The target was a FlgN family protein from Synergistales. Its binding site lay mostly on helices, where hydrophobic side chains mingled with polar and charged ones.

Target sequence: MSAERLIKSTLSLIEEIEATVECLVSQREALTSGRLSDIQGLLQNVRHVAVRAQEAERDRHLKAVALAQQLRCDPSAQAIASHLPEDEAASLTSVVKRLDIVVRKLRSELEIYGRLLEESCTLGELLISRWREIGNGFGGPRGGFEVRG

The starting design was an 85-residue minibinder: MSYNEVKEEAFKLAEKVVESEPFQKSKNGKEISILIATLILLAGGFDEDSIKKVKKMKKKLKNSESEAAKFLKKSLDELEKELKQ

The two are predicted to dock like this:
Amino acid sequence: MSAERLIKSTLSLIEEIEATVECLVSQREALTSGRLSDIQGLLQNVRHVAVRAQEAERDRHLKAVALAQQLRCDPSAQAIASHLPEDEAASLTSVVKRLDIVVRKLRSELEIYGRLLEESCTLGELLISRWREIGNGFGGPRGGFEVRG
Amino acid sequence: MSYNEVKEEAFKLAEKVVESEPFQKSKNGKEISILIATLILLAGGFDEDSIKKVKKMKKKLKNSESEAAKFLKKSLDELEKELKQ
Repeated sequence: MSAERLIKSTLSLIEEIEATVECLVSQREALTSGRLSDIQGLLQNVRHVAVRAQEAERDRHLKAVALAQQLRCDPSAQAIASHLPEDEAASLTSVVKRLDIVVRKLRSELEIYGRLLEESCTLGELLISRWREIGNGFGGPRGGFEVRG
Repeated sequence: MSYNEVKEEAFKLAEKVVESEPFQKSKNGKEISILIATLILLAGGFDEDSIKKVKKMKKKLKNSESEAAKFLKKSLDELEKELKQ
């Protein structure tokens, strides 16, 4: 009974993290392709998925704590699984592995985001201005803003 | 690594960029500011910890006159209003 609720809430969190990754990819692609007018709409989408993901994580956490209290164990997935029947433990372990995968995907996307952001700041909006200049017929060789030939 | 730890990494990245000299000297950074606001939203900009993070970020921006900082201040002001409703 309680394990099913924890499994279900964990699946909900997985869905919201995947949605967050999709929003980050779309925003990054809009920036690098010069679709600057889309960024404001993507920011609102990020806000919506971030709210849902935070609520899903809070719900998952509360269910983990409640189940752990019933089982008299730590509220960790490993401890809870060790106190469950084999079929429920296997289901919970499987869902937690899926959660770890999507969290790693989110972290990988944030690493890409960070490099893009740092590069754009260092080059003084060079990345964004390069896309504007390409659209105007300027094709800077390297560096974008150093159009010398 | 947990979902909450990834969110904390996102906020630390936003802080690093805002403190950097290139950001504080940027003449045109509306898009850069949107990317930073995204990181702040991912860090969980919807509870009391998030209000604290927004205020911390605004404090780091108070002496910056770059266009990126001006736009980011406006975005953070709007976010703070939503959090207080």

All structures and binding effects here were computed predictions, not measurements. Each candidate was built from, and compared with, the best design so far, called the working design. Edits always refer to binder residues.

## Candidate 1

Y3H+P22L greatly weakened predicted binding. Binder Y3, in helix 1, had rested against target I17, A53, E57 and L106, and P22, in helix 2, against target C121. The candidate could not be placed reliably. Histidine may have offered too little hydrophobic surface, but neither edit was tested alone.

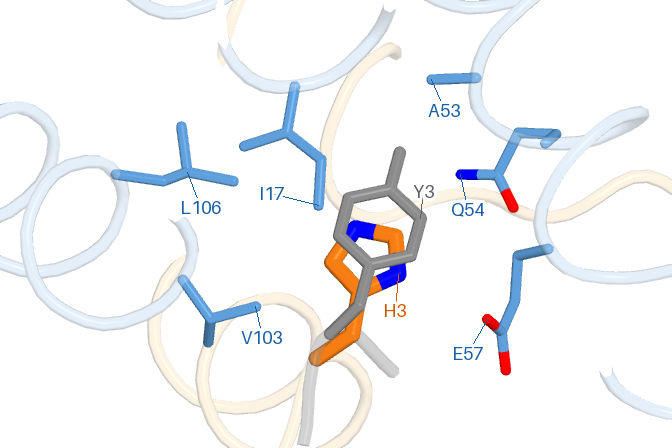
Y3H near target I17, E57 and L106, with the old side chain gray, the new one orange and target residues blue. Only one of the repeated predictions is pictured each time, with dashes for its possible hydrogen bonds; the text goes by what most predictions agree on, which may be fewer bonds.

## Candidate 2

Y3I+K7M produced tighter predicted binding than the working design. In helix 1, I3 kept contact with target I17 and E57, while M7 reached target L106, where lysine had only grazed target Q54. The pose shifted, bringing binder A10 against target L110. Nonpolar side chains plausibly suited this leucine-rich patch, though the credit could not be divided. Both edits were carried forward.

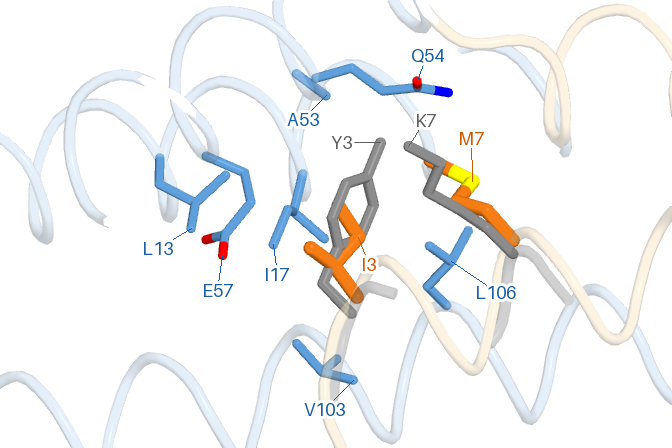
Y3I+K7M near target I17, Q54, E57 and L106.

## Candidate 3

For L13Q+K27L, the prediction was greatly weakened binding, with no dependable pose. Binder L13, in helix 1, had lain against target G114, while loop residue K27 had no lasting contact. Glycine leaves room for a close nonpolar neighbour, a role glutamine may have filled poorly, although K27L could also have contributed.

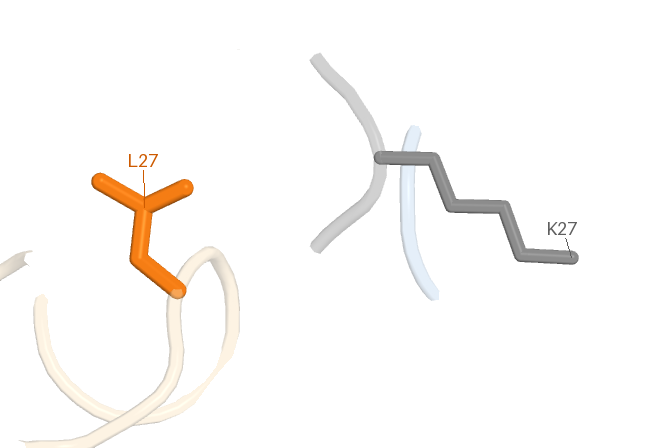
K27L, laid onto the earlier design's pose, with no target residue close enough to draw.

## Candidate 4

The binder carrying K27L+G44H was predicted to fall far short of the working design. L27 only brushed target I128. In helix 3, G44 had skimmed target Q54, and histidine skimmed A50 too. The pose moved, and the backbone of binder L42 lost its hydrogen bond to target Q54. Histidine may have crowded the site, but K27L had now appeared in both of the latest setbacks.

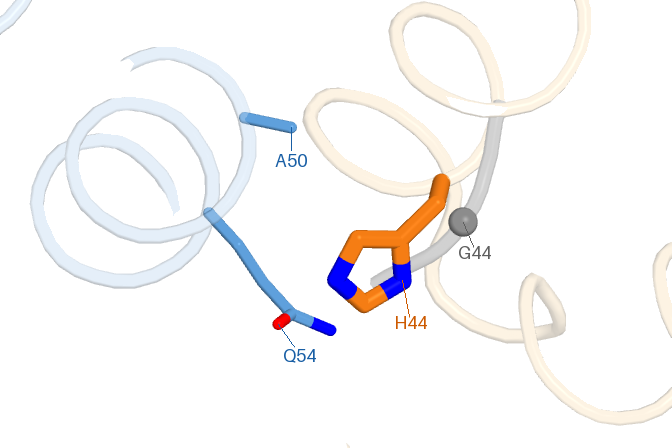
G44H near target A50 and Q54.

## Candidate 5

Under P22N+I36W, predicted binding was much worse. Binder N22 still met target C121, and W36, in helix 3, still met target L117. However, the pose shifted and the backbone hydrogen bond to target Q54 was again lost. Tryptophan's bulk or the loss of proline's rigidity could have been responsible.

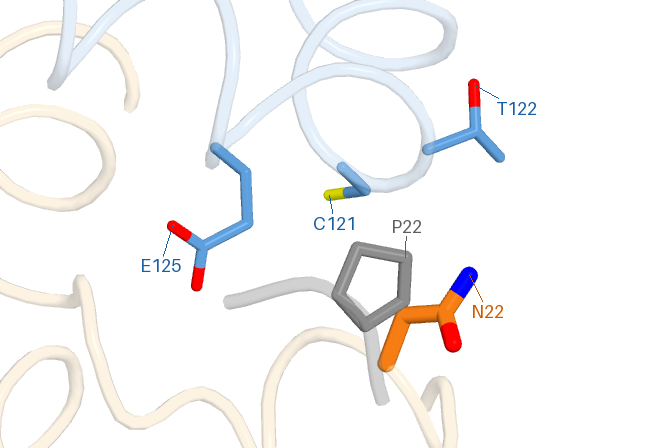
P22N near target C121, T122 and E125.

## Candidate 6

L41D+F46H sharply weakened predicted binding. Binder L41, in helix 3, had touched target L43 and R47; aspartate kept only R47, without a salt bridge. Loop residue F46 had lain along target E55 and R58, whereas histidine merely grazed V51 and Q54. Both edits gave up nonpolar surface, a likely cost.

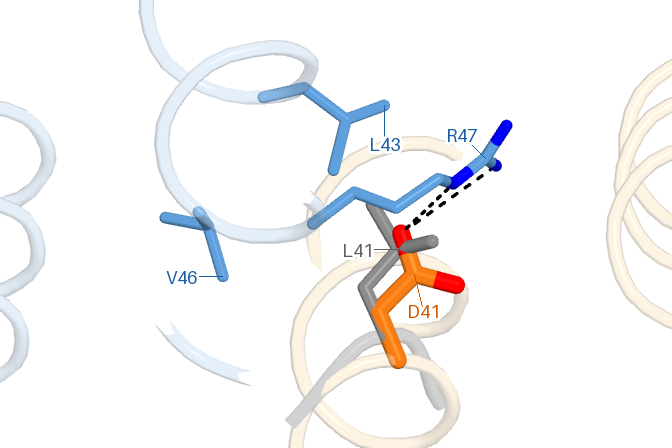
L41D near target L43, V46 and R47.

## Candidate 7

E9Y+E82Y gave far looser predicted binding than the working design, and no trustworthy pose. Binder E9, in helix 1, had formed a salt bridge with target R107, which tyrosine could not replace. E82, in helix 5, had only brushed target R47, making the lost charge pair the likelier, though unproven, cause.

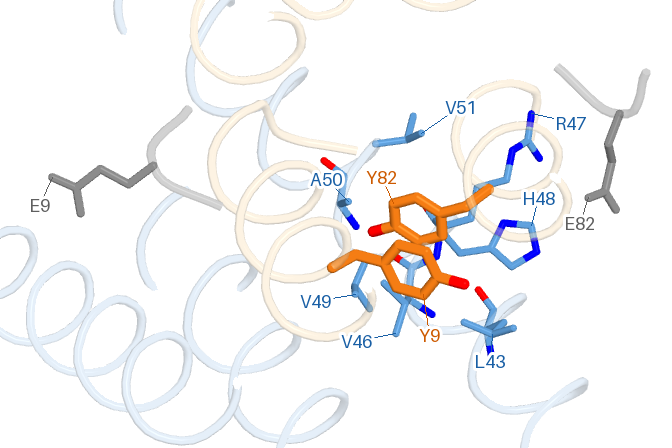
E9Y+E82Y, laid onto the earlier design's pose, with target L43, R47 and A50.

## Candidate 8

For I32T, the prediction was improved binding. In helix 3, isoleucine had contacted target S120 and C121; threonine settled against target L117 instead. Threonine is smaller and offers both a methyl and a hydroxyl, which probably suited this boundary between leucine and serine. The edit was carried forward.

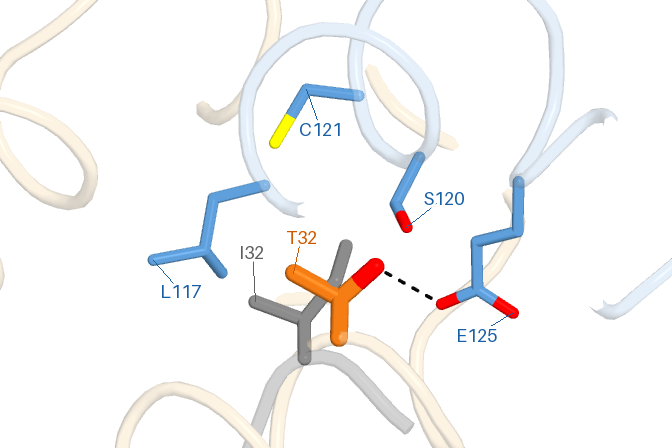
I32T near target L117, S120 and C121.

## Candidate 9

With V6S+F46N, the binder was predicted to underperform the working design by a wide margin, and its placement became uncertain. Binder V6, in helix 1, had nestled against target L106 and R107, and F46 against target Q54. Smaller, polar replacements presumably covered these surfaces poorly.

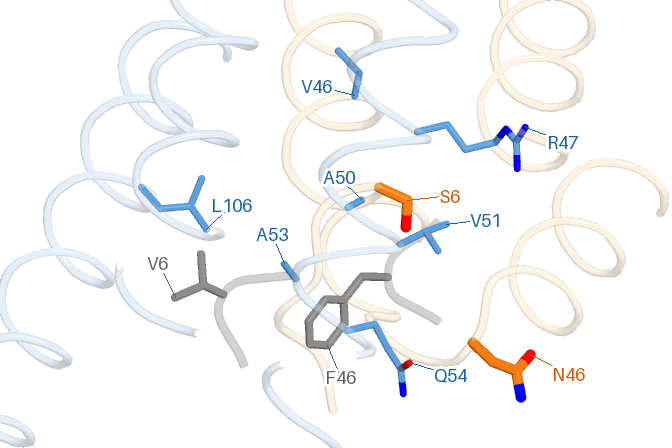
V6S+F46N, laid onto the earlier design's pose, with target A50, Q54 and L106.

## Candidate 10

Under N28F+L79T, computed binding was far worse. Binder loop residue N28 had hydrogen-bonded to the backbone of target G124; phenylalanine lacked the necessary polar group and found no stable partner. In helix 5, position 79 exchanged a faint contact with target L43 for one with R47. The lost hydrogen bond seemed the stronger explanation.

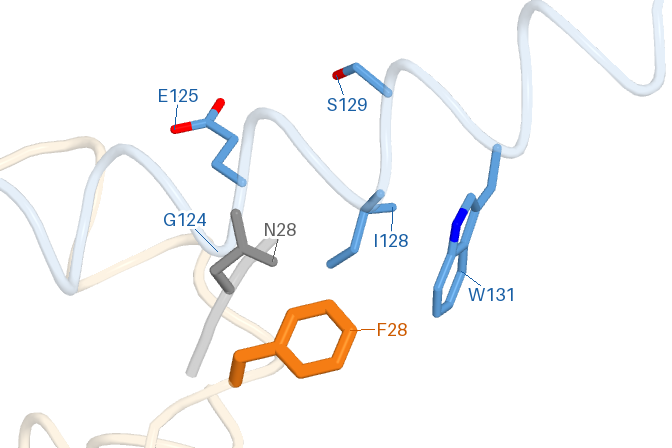
N28F near target G124, E125 and I128.

## Candidate 11

V6T+L42V markedly weakened predicted binding, and the pose shifted. Binder T6 gained a hydrogen bond to target R107 but left L106. In helix 3, L42 had sat against target L24, which the shorter valine scarcely reached. The new polar bond apparently could not offset the lost hydrophobic contact.

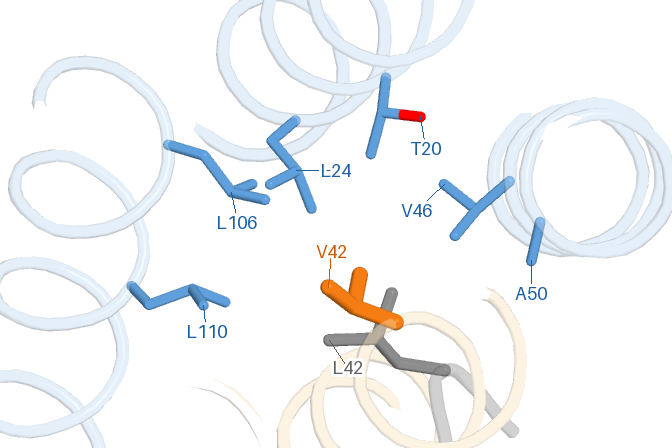
L42V near target T20, L24 and V46.

## Candidate 12

E9K+E31Q produced much looser predicted binding than the working design. Binder K9 paired with target E111 in place of R107. In helix 3, Q31 reached target L31, where glutamate had only grazed L36. Elsewhere, contacts with target L110 and C121 disappeared as others formed. As in candidate 7, removing the acid beside target R107 may have been costly.

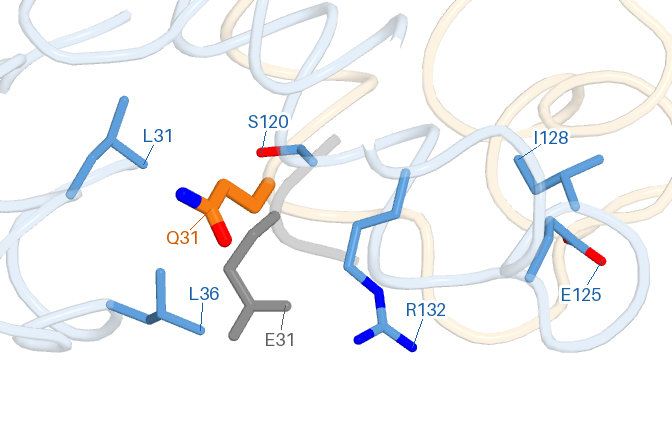
E31Q near target L31, L36 and S120.

## Candidate 13

For E31D+L39M, the prediction was substantially weakened binding. Binder D31 remained at the fringe of target L36, while M39, in helix 3, met target L117 more firmly than leucine had. Binder M7 lost target L106, but E82 gained a salt bridge with target R47. These mixed changes did not explain so large a drop.

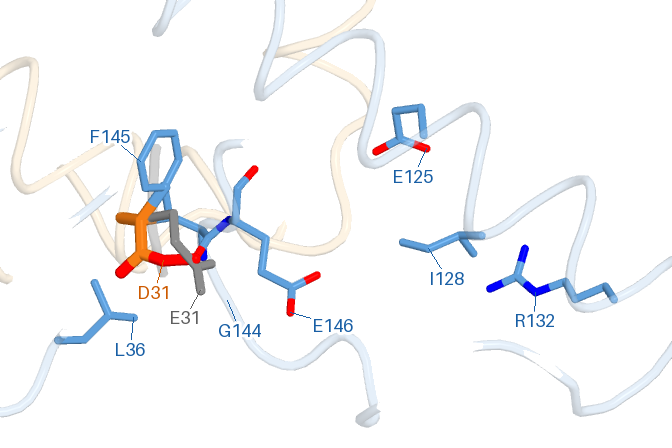
E31D near target L36, E125 and I128.

## Candidate 14

The binder carrying E31M+S75L was predicted to outperform the working design. Binder M31 lay against target L31 and S120, replacing glutamate's marginal contact with L36. In helix 5, S75 had lacked a steady partner; leucine reached target L43, as did binder A37. Both edits plausibly covered exposed target leucines, and they were carried forward together.

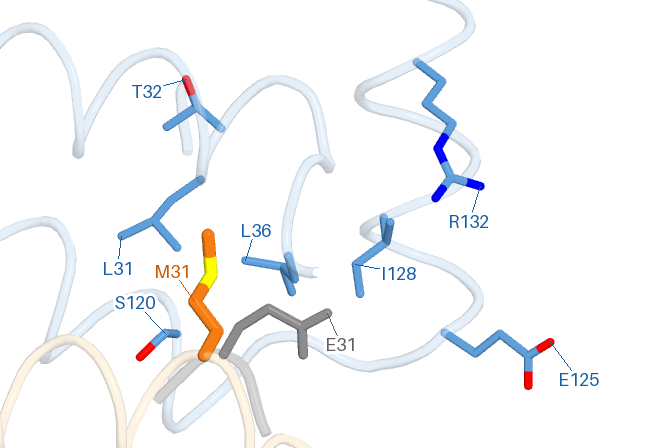
E31M near target L31, L36 and S120.

## Candidate 15

Under P22D+E82P, predicted binding was much worse. Binder D22 drew closer to target C121 and T122, but neighbouring F23 lost C121. E82 had hydrogen-bonded to target Q40, whereas proline only skimmed R47. Proline lacks a backbone hydrogen-bond donor and may have disturbed helix 5, though position 22 could equally have mattered.

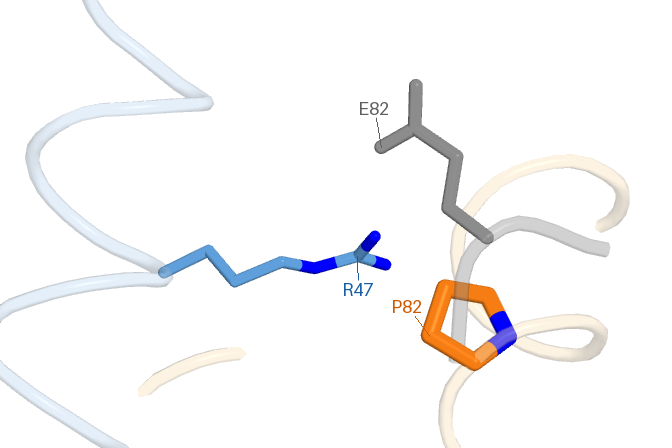
E82P near target R47, with the old binder laid onto the new pose.

## Candidate 16

L42F+E82I had little effect on predicted binding. Binder F42 exchanged leucine's contacts with target L24 and V46 for T20 and L106, while binder M7 lost target L106. I82 stayed against target Q40 without the hydrogen bond. Gains and losses may have balanced, and neither edit was kept.

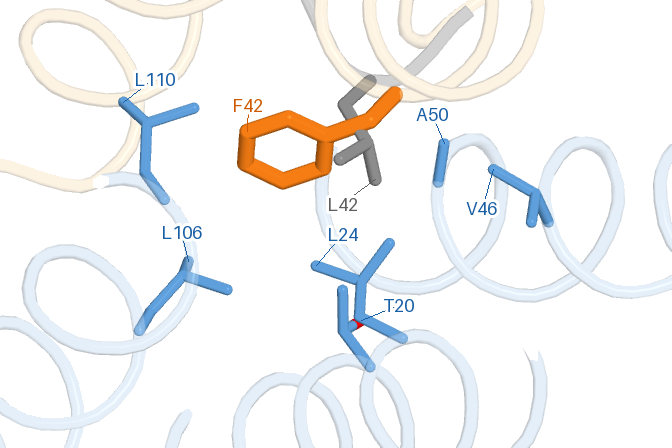
L42F near target T20, L24, V46 and L106.

## What the predictions favored

The best design was candidate 14, carrying Y3I+K7M+E31M+I32T+S75L. It had a confidently modelled interface and was predicted to bind far better than the start.

Final sequence: MSINEVMEEAFKLAEKVVESEPFQKSKNGKMTSILIATLILLAGGFDEDSIKKVKKMKKKLKNSESEAAKFLKKLLDELEKELKQ

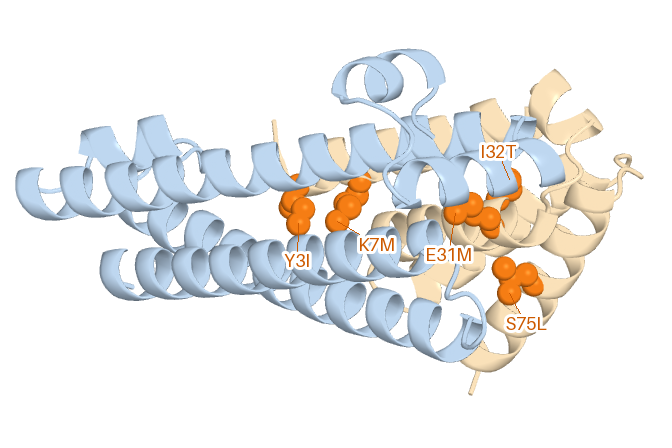
The final complex, with the target pale blue, the binder pale orange and side chains that differ from the start as orange spheres.

The predictions favored broad nonpolar coverage. Binder I3, V6 and M7 gathered around target L106, with binder L13 against target G114. In helix 3, binder M31, I34 and L35 covered target L31, while L35 and I36 met target L117. Binder L41 and L75 covered target L43, L42 reached target L24, and F46 lay along target Q54, E55 and R58.

Polar groups appeared useful where they had partners: an acid at binder position 9 for target R107, N28 for the target backbone, and T38 for target Q27. A small side chain suited position 32, where threonine hydrogen-bonded to target S120 in the final model.

The predictions discouraged making hydrophobic contact residues polar, shortening L42, replacing E9 or P22, adding bulk at positions 36 and 44, and putting proline in helix 5. These cautions all came from paired edits, so each remained an inference.